Biochemist: The target is a PAC domain-containing protein from Pseudomonadota: MAERIRTHDWSDTPLGPIEGWPQSLKTVVGMMVAAPNPMVLLWGQAGTLIYNDGYARFAGRRHPELLGMGAREGWPEIADFNDTNIRRALAGEAWSLKDQELTLDRRGSPEPTWLDLDYVPVGDESGRPAGLIVFVTETTDRVQAERRVREEAERQRQML

The starting minibinder is: DDDFDFFFDSDSLSSETIAILVPLLRYILRKMEKNRHDSGASEEEYEEAKKRLKKLLKRYEKN

Modelled complex:
Amino acid sequence: MAERIRTHDWSDTPLGPIEGWPQSLKTVVGMMVAAPNPMVLLWGQAGTLIYNDGYARFAGRRHPELLGMGAREGWPEIADFNDTNIRRALAGEAWSLKDQELTLDRRGSPEPTWLDLDYVPVGDESGRPAGLIVFVTETTDRVQAERRVREEAERQRQML
Amino acid sequence: DDDFDFFFDSDSLSSETIAILVPLLRYILRKMEKNRHDSGASEEEYEEAKKRLKKLLKRYEKN
Repeated sequence: MAERIRTHDWSDTPLGPIEGWPQSLKTVVGMMVAAPNPMVLLWGQAGTLIYNDGYARFAGRRHPELLGMGAREGWPEIADFNDTNIRRALAGEAWSLKDQELTLDRRGSPEPTWLDLDYVPVGDESGRPAGLIVFVTETTDRVQAERRVREEAERQRQML
Repeated sequence: DDDFDFFFDSDSLSSETIAILVPLLRYILRKMEKNRHDSGASEEEYEEAKKRLKKLLKRYEKN
């Protein structure tokens, strides 16, 4: 992702050409792309999407088109959810969600997913929050497996 | 590598801006360790990433 981000045409995005990016933004992007774990940056009011290799794999078919999209355009099925997340982060809030259910279209049709999500506001040279970094861990398989085990145990108890 | 170094010019950052970014860098390192096996990275890729980010952290804490 580092090379793709560096060579991407940002001129039609709210960020503008990469040569004009504040160093704080470049530095956060550099930290994120160096890490292997799925991470996405939502920058500014539009939540302009920048992400690493881990998130690209998570995004499936939405990669590479997601890069440089606003959050509403990139994930329209969760646009209101992300509007709230951006507002909270730009107000300086950090929070975490465990096994958050989201219905996403990343393979050609909507599918339920469960995610561990960490939302961390990102400051710029002004000292104020300018964006949001999201740490993503997919928990879908574990959540569904645990539900099947719980449902079977409950059914067994009711038969007794 | 040249793509990684492109994003880092610490001479362009004020000490105030570095102070904001250091907690984020520490958080990234903590999450990498906690979720070490959820990334899809090989052990070698993980250790290289960790080494690079720890070097950056030491540079920022020095200033």

Structural biologist: Every structure and outcome here comes from computation rather than experiment.

Biochemist: What do the binder substitutions F8I and L25R do in the first trial?

Structural biologist: Phe8 touches target Thr27, Gly30 and Met31, and Leu25 also meets that methionine. The design ranks far worse than the start. Ile8 no longer reaches Met31, while Arg25 brings a charge against this hydrophobic side chain. Either could be costly.

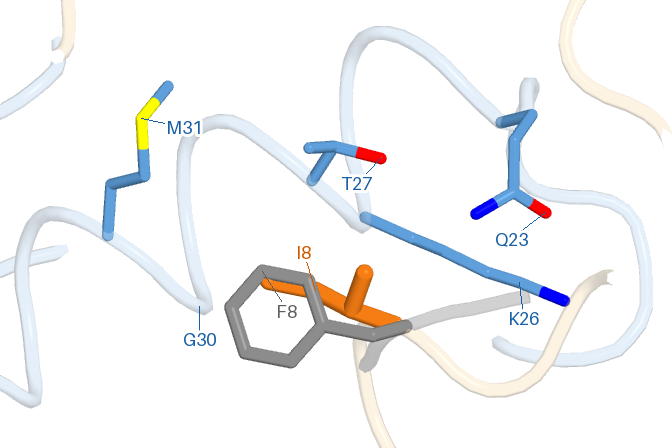
F8I near target Thr27, Gly30 and Met31, with the old side chain gray, the new one orange and target residues blue. In every panel, a dashed line is a polar contact in that particular model; the text counts only contacts that most of the models share.

Biochemist: What about F6W, F8Q and Y60T?

Structural biologist: Phe6 rests against target Arg6 and Ile18, while Tyr60 joins Phe8 at target Thr27. This also ranks far worse. Trp6 keeps both partners, but Gln8 only grazes the target and Thr60 loses contact, so the missing rings at 8 and 60 are the likelier cause.

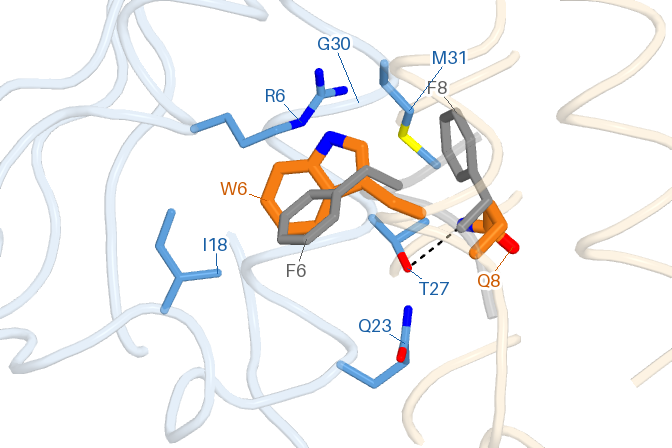
F6W and F8Q beside target Arg6, Ile18, Thr27 and Met31.

Biochemist: And F6L with L13D?

Structural biologist: Phe6 spans target Arg6 and Ile18, and Leu13, in a loop, touches target Gln23. The pair ranks worse. Leu6 loses Ile18, and Asp13 trades Gln23 for a hydrogen bond to target Thr27, which may not repay the lost packing.

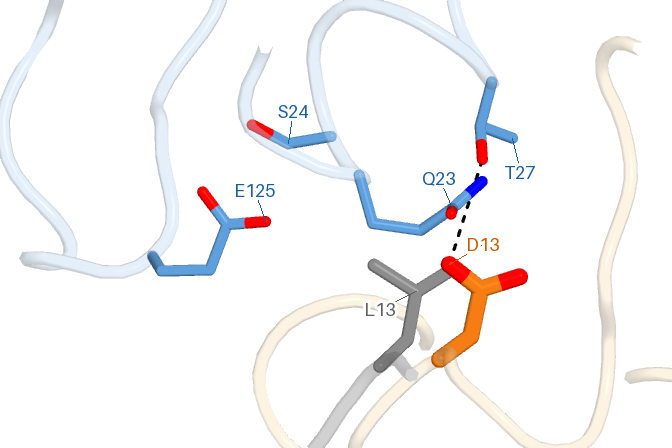
L13D near target Gln23 and Thr27.

Biochemist: How do T17K and L53Y fare?

Structural biologist: Thr17 skims the target, while Leu53, in the third helix, nestles against target Met31, Ala34 and Ala35. The result ranks far worse, although Lys17 forms a salt bridge with target Glu125 and Tyr53 hydrogen-bonds to Met31's backbone. The larger ring may unsettle the fit, since binder Leu24, Asn35 and Ser39 lose contacts, but neither substitution is isolated.

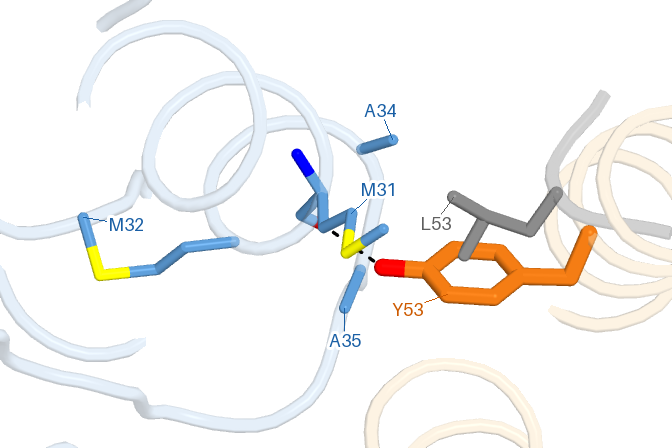
L53Y beside target Met31, Ala34 and Ala35.

Biochemist: What happens with Y46K and L56Q?

Structural biologist: In the same helix, Tyr46 brushes target Pro36 and Leu56 touches target Met31. This trial ranks worse. Lys46 stays marginal, Gln56 disengages, and binder Leu53 loses Met31 too, suggesting that the methionine needs hydrophobic cover.

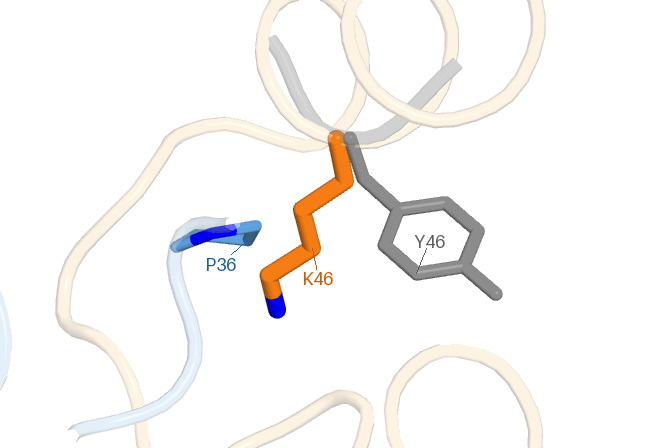
Y46K near target Pro36.

Biochemist: What of F6E and F7Y?

Structural biologist: In the first helix, Phe6 covers target Arg6 and Ile18, while Phe7 sits among target Ala2, Ile5, Lys26, Val29 and Gly30. The combination ranks worse. Glu6 makes no stable contact, and Tyr7 moves onto Phe6's former partners, so this segment appears to rearrange.

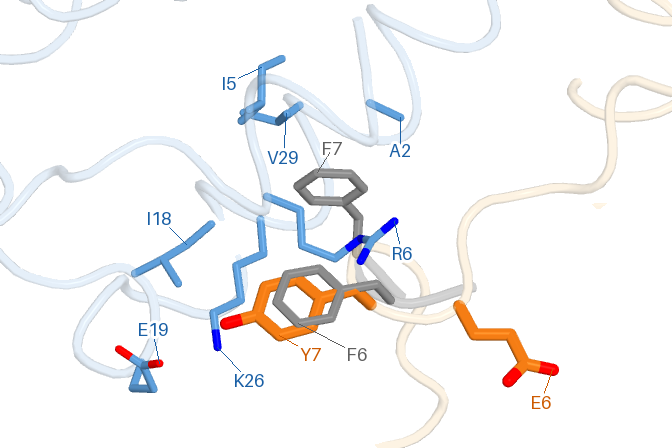
F6E and F7Y among target Ala2, Arg6, Ile18 and Lys26.

Biochemist: And F7Y with K31F?

Structural biologist: Phe7 occupies that same site, and Lys31, in the second helix, touches target Phe135 and forms a salt bridge with target Asp118. This ranks better and becomes the running best, carrying both substitutions forward. Tyr7 stays in place, adding hydrogen bonds to the backbone of target Ala2 and Arg6. Phe31 gives up the salt bridge but lies against target Asn37, Met39 and Phe135. Either could help, and the previous rearrangement now looks more attributable to F6E.

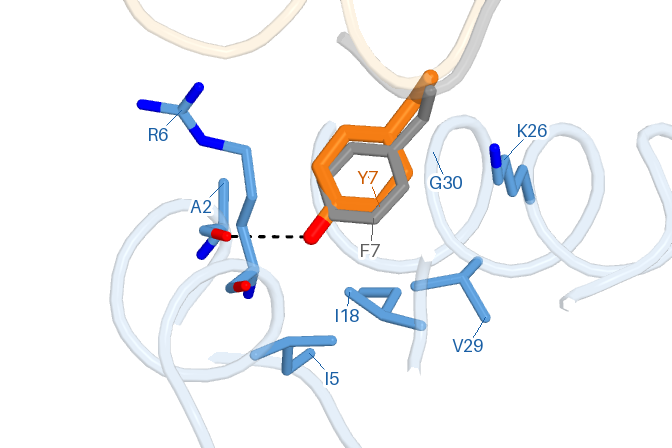
F7Y among target Ala2, Arg6, Lys26 and Val29.

Biochemist: How about I20N, M32Y and S39W?

Structural biologist: Ile20 touches target Gly123, Met32 meets target Ala35 and Pro36, and loop residue Ser39 contacts Pro36 and makes a backbone hydrogen bond to target Arg57. Against the new running best, this ranks far worse. Asn20 hardly reaches the target, Tyr32 loses Ala35, and Trp39 exchanges both partners for target Pro38. Bulky rings may fit poorly around this target loop.

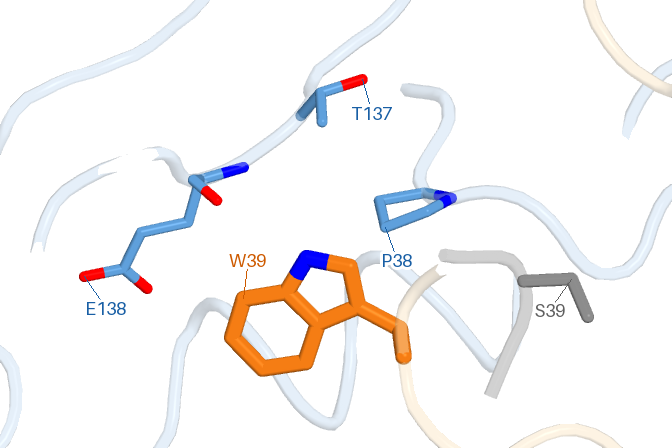
S39W near target Pro38 and Thr137, with the old binder laid onto the new pose.

Biochemist: What do L25F and Y60R give?

Structural biologist: Leu25 contacts target Met31, and Tyr60 target Thr27. Replacing them yields a design that ranks far worse. Phe25 still meets Met31, but binder Leu56 loses it, and Arg60 has no steady partner. Crowding, loss of the tyrosine ring, or both could explain it.

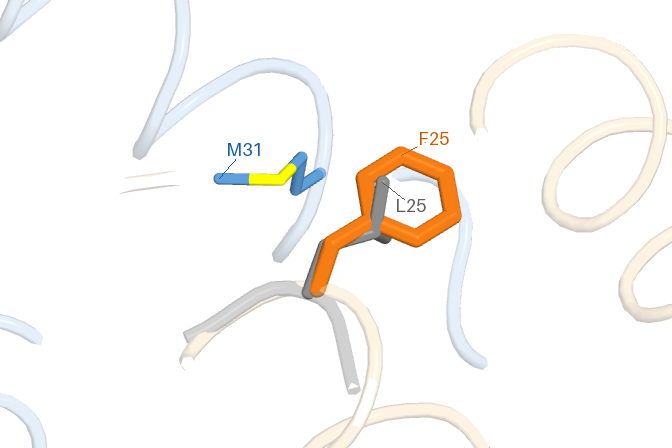
L25F beside target Met31.

Biochemist: And D2K, S10D and Y27K?

Structural biologist: Asp2 and Ser10 have no lasting target contacts. Tyr27, in the second helix, lies on the target's strands at Asp118, Val120 and Phe135, hydrogen-bonding to the aspartate. The design ranks better, and all three substitutions join the running best. Lys27 retains Phe135 and forms a salt bridge with Asp118, plausibly replacing the one lost with K31F. Lys2 and Asp10 stay off the interface, though they could contribute indirectly.

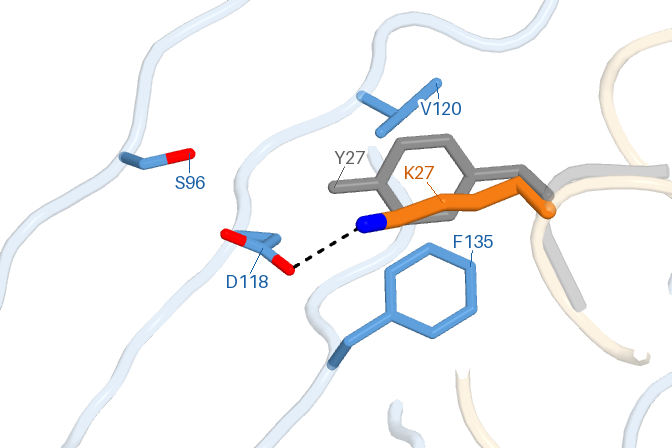
Y27K beside target Asp118, Val120 and Phe135.

Biochemist: What follows from L13F, L24I and N35H?

Structural biologist: Leu13 touches target Gln23, Leu24 fits against target Val28, Met31 and Phe135, and Asn35 hydrogen-bonds to target Asn37 and Thr137. This ranks worse. His35 preserves those bonds, but Phe13 disengages, and Ile24 swaps Val28 and Phe135 for target Val120 and Ile133. Shape may matter even among hydrophobic side chains.

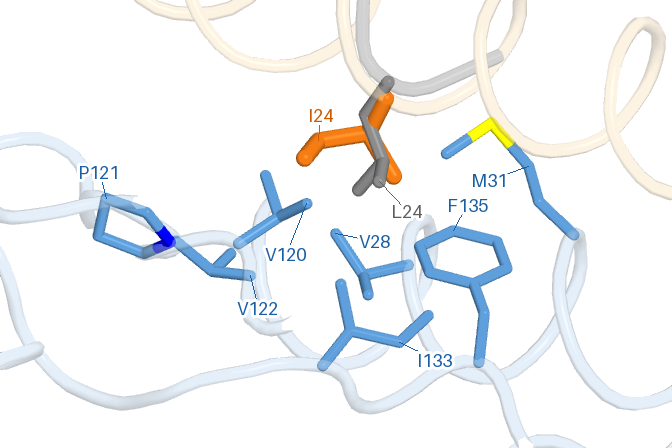
L24I among target Val28, Met31, Val120, Ile133 and Phe135.

Biochemist: How do F6E, Y7M and D9A compare?

Structural biologist: Phe6 covers target Arg6 and Ile18, Tyr7 bonds to the target backbone, and Asp9 touches target Gln23. The variant ranks worse. Glu6 loses contact, Met7 takes over its partners, and Ala9 only brushes Gln23. The repeated shift suggests that Phe6 helps hold its neighbor in place.

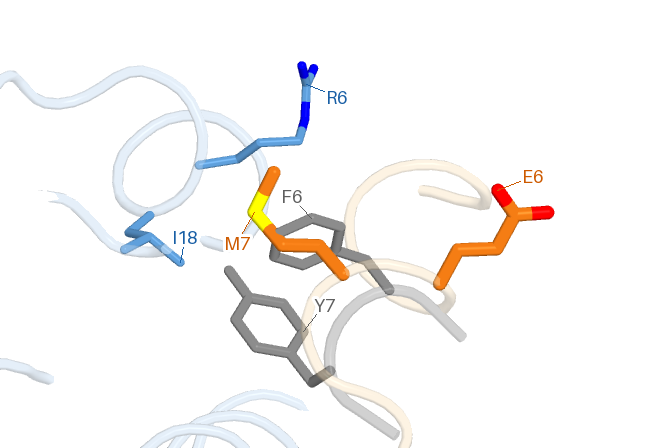
F6E and Y7M near target Arg6 and Ile18, with the old binder laid onto the new pose.

Biochemist: What if Y7M accompanies L13F?

Structural biologist: Tyr7 reaches from target Lys26 to Ala2, Ile5 and Arg6, while Leu13 meets target Gln23. The pair ranks far worse. Phe13 keeps Gln23 here, and Met7 retains target Lys26, Val29 and Gly30 but loses Ala2, Ile5 and Arg6. The absent ring and hydroxyl are a likely cause, though L13F may contribute.

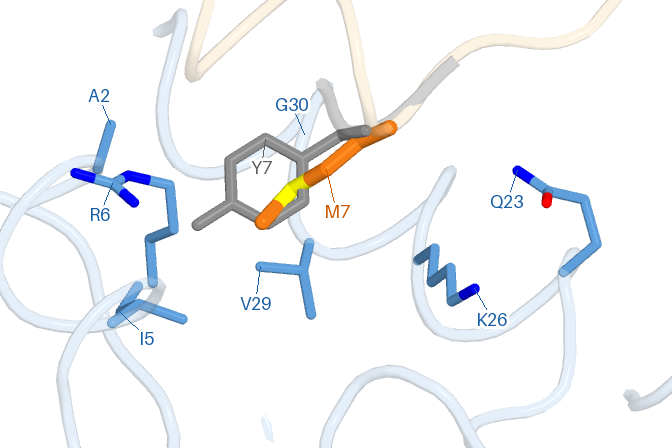
Y7M among target Ala2, Arg6, Lys26 and Gly30.

Biochemist: And I20Q with N35H?

Structural biologist: Ile20 now only skims the target, while Asn35 bonds to target Asn37 and Thr137. The ranking is essentially unchanged, so the running best stays. Gln20 remains peripheral, and His35 keeps both bonds. This suggests that L13F or L24I explains the earlier setback involving N35H.

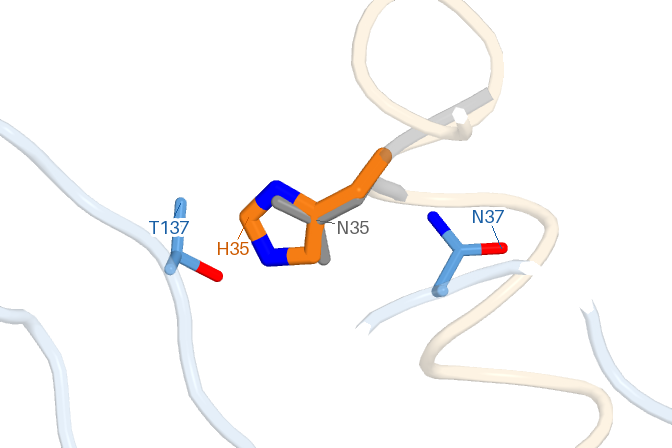
N35H beside target Asn37 and Thr137.

Biochemist: What about F6E with I28A?

Structural biologist: Phe6 lies against target Arg6 and Ile18, and Ile28, in the second helix, spans target Met31, Met39 and Phe135. This design ranks worse. Glu6 again disengages, and little Ala28 reaches only Met31. Both probably sacrifice useful packing.

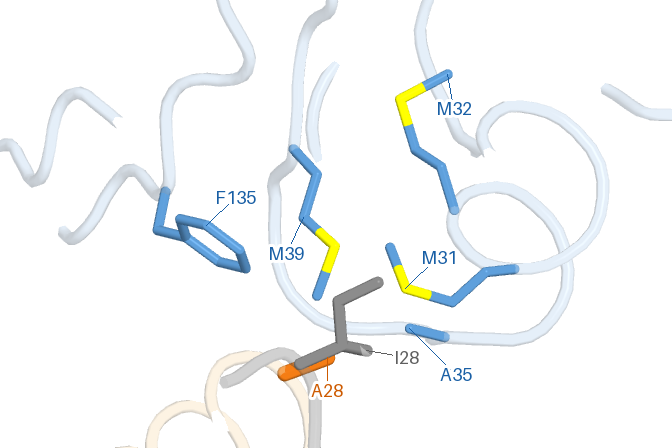
I28A near target Met31, Met39 and Phe135.

Biochemist: How do F8M, L21Y and Y60K fare?

Structural biologist: All three original residues touch target Thr27, and Phe8 also covers target Gly30 and Met31. The result ranks far worse. Met8 loses Met31 and Lys60 loses contact, while Tyr21 keeps Thr27 and gains Met31. Again, the rings at 8 and 60 seem valuable, though neither is ever replaced alone.

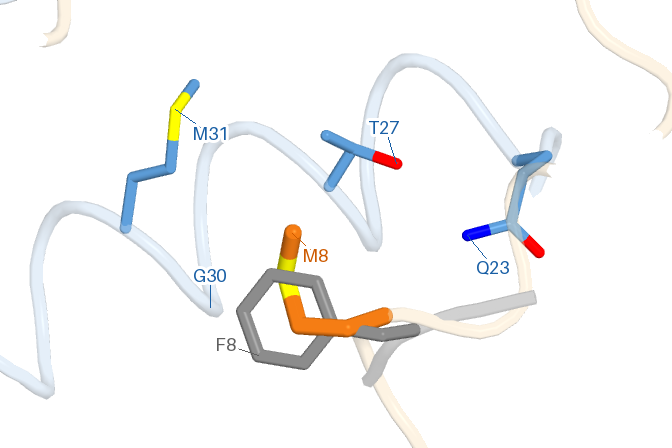
F8M beside target Thr27, Gly30 and Met31.

Biochemist: Which design is best overall?

Structural biologist: The one carrying D2K, F7Y, S10D, Y27K and K31F, which ranks better than the start and has a confidently predicted interface: DKDFDFYFDDDSLSSETIAILVPLLRKILRFMEKNRHDSGASEEEYEEAKKRLKKLLKRYEKN

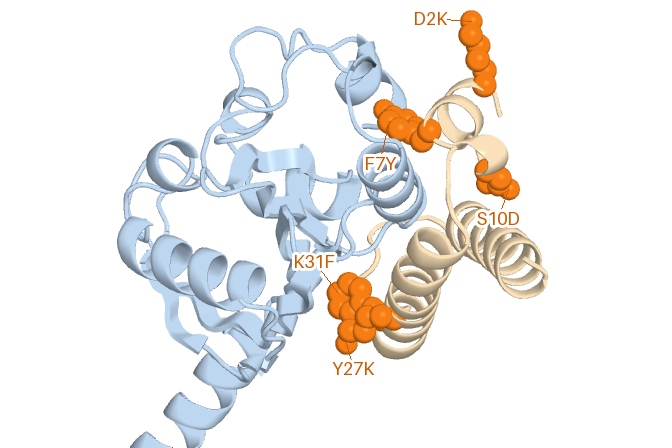
The final complex, with the target pale blue, the binder pale orange and side chains that differ from the start as orange spheres.

Biochemist: What does this target want from a binder?

Structural biologist: The predictions favor hydrophobic cover around target Thr27, Met31 and Phe135, supplied by binder Phe8, Ile28, Phe31, Tyr60 and the leucines at 21, 24, 25, 53 and 56. They also favor an aromatic ring at binder position 6, a tyrosine at 7 bonding to the target backbone, and a lysine at 27 facing target Asp118. Near target Pro36 and Asn37, they support keeping binder Met32 and Ser39, with asparagine or histidine at 35.

Because substitutions come in groups, these preferences are inferences. For predicted binding, avoid removing the rings at 6, 7, 8 and 60, putting polar or undersized side chains against target Met31, or adding bulk at binder positions 25, 32, 39 and 53.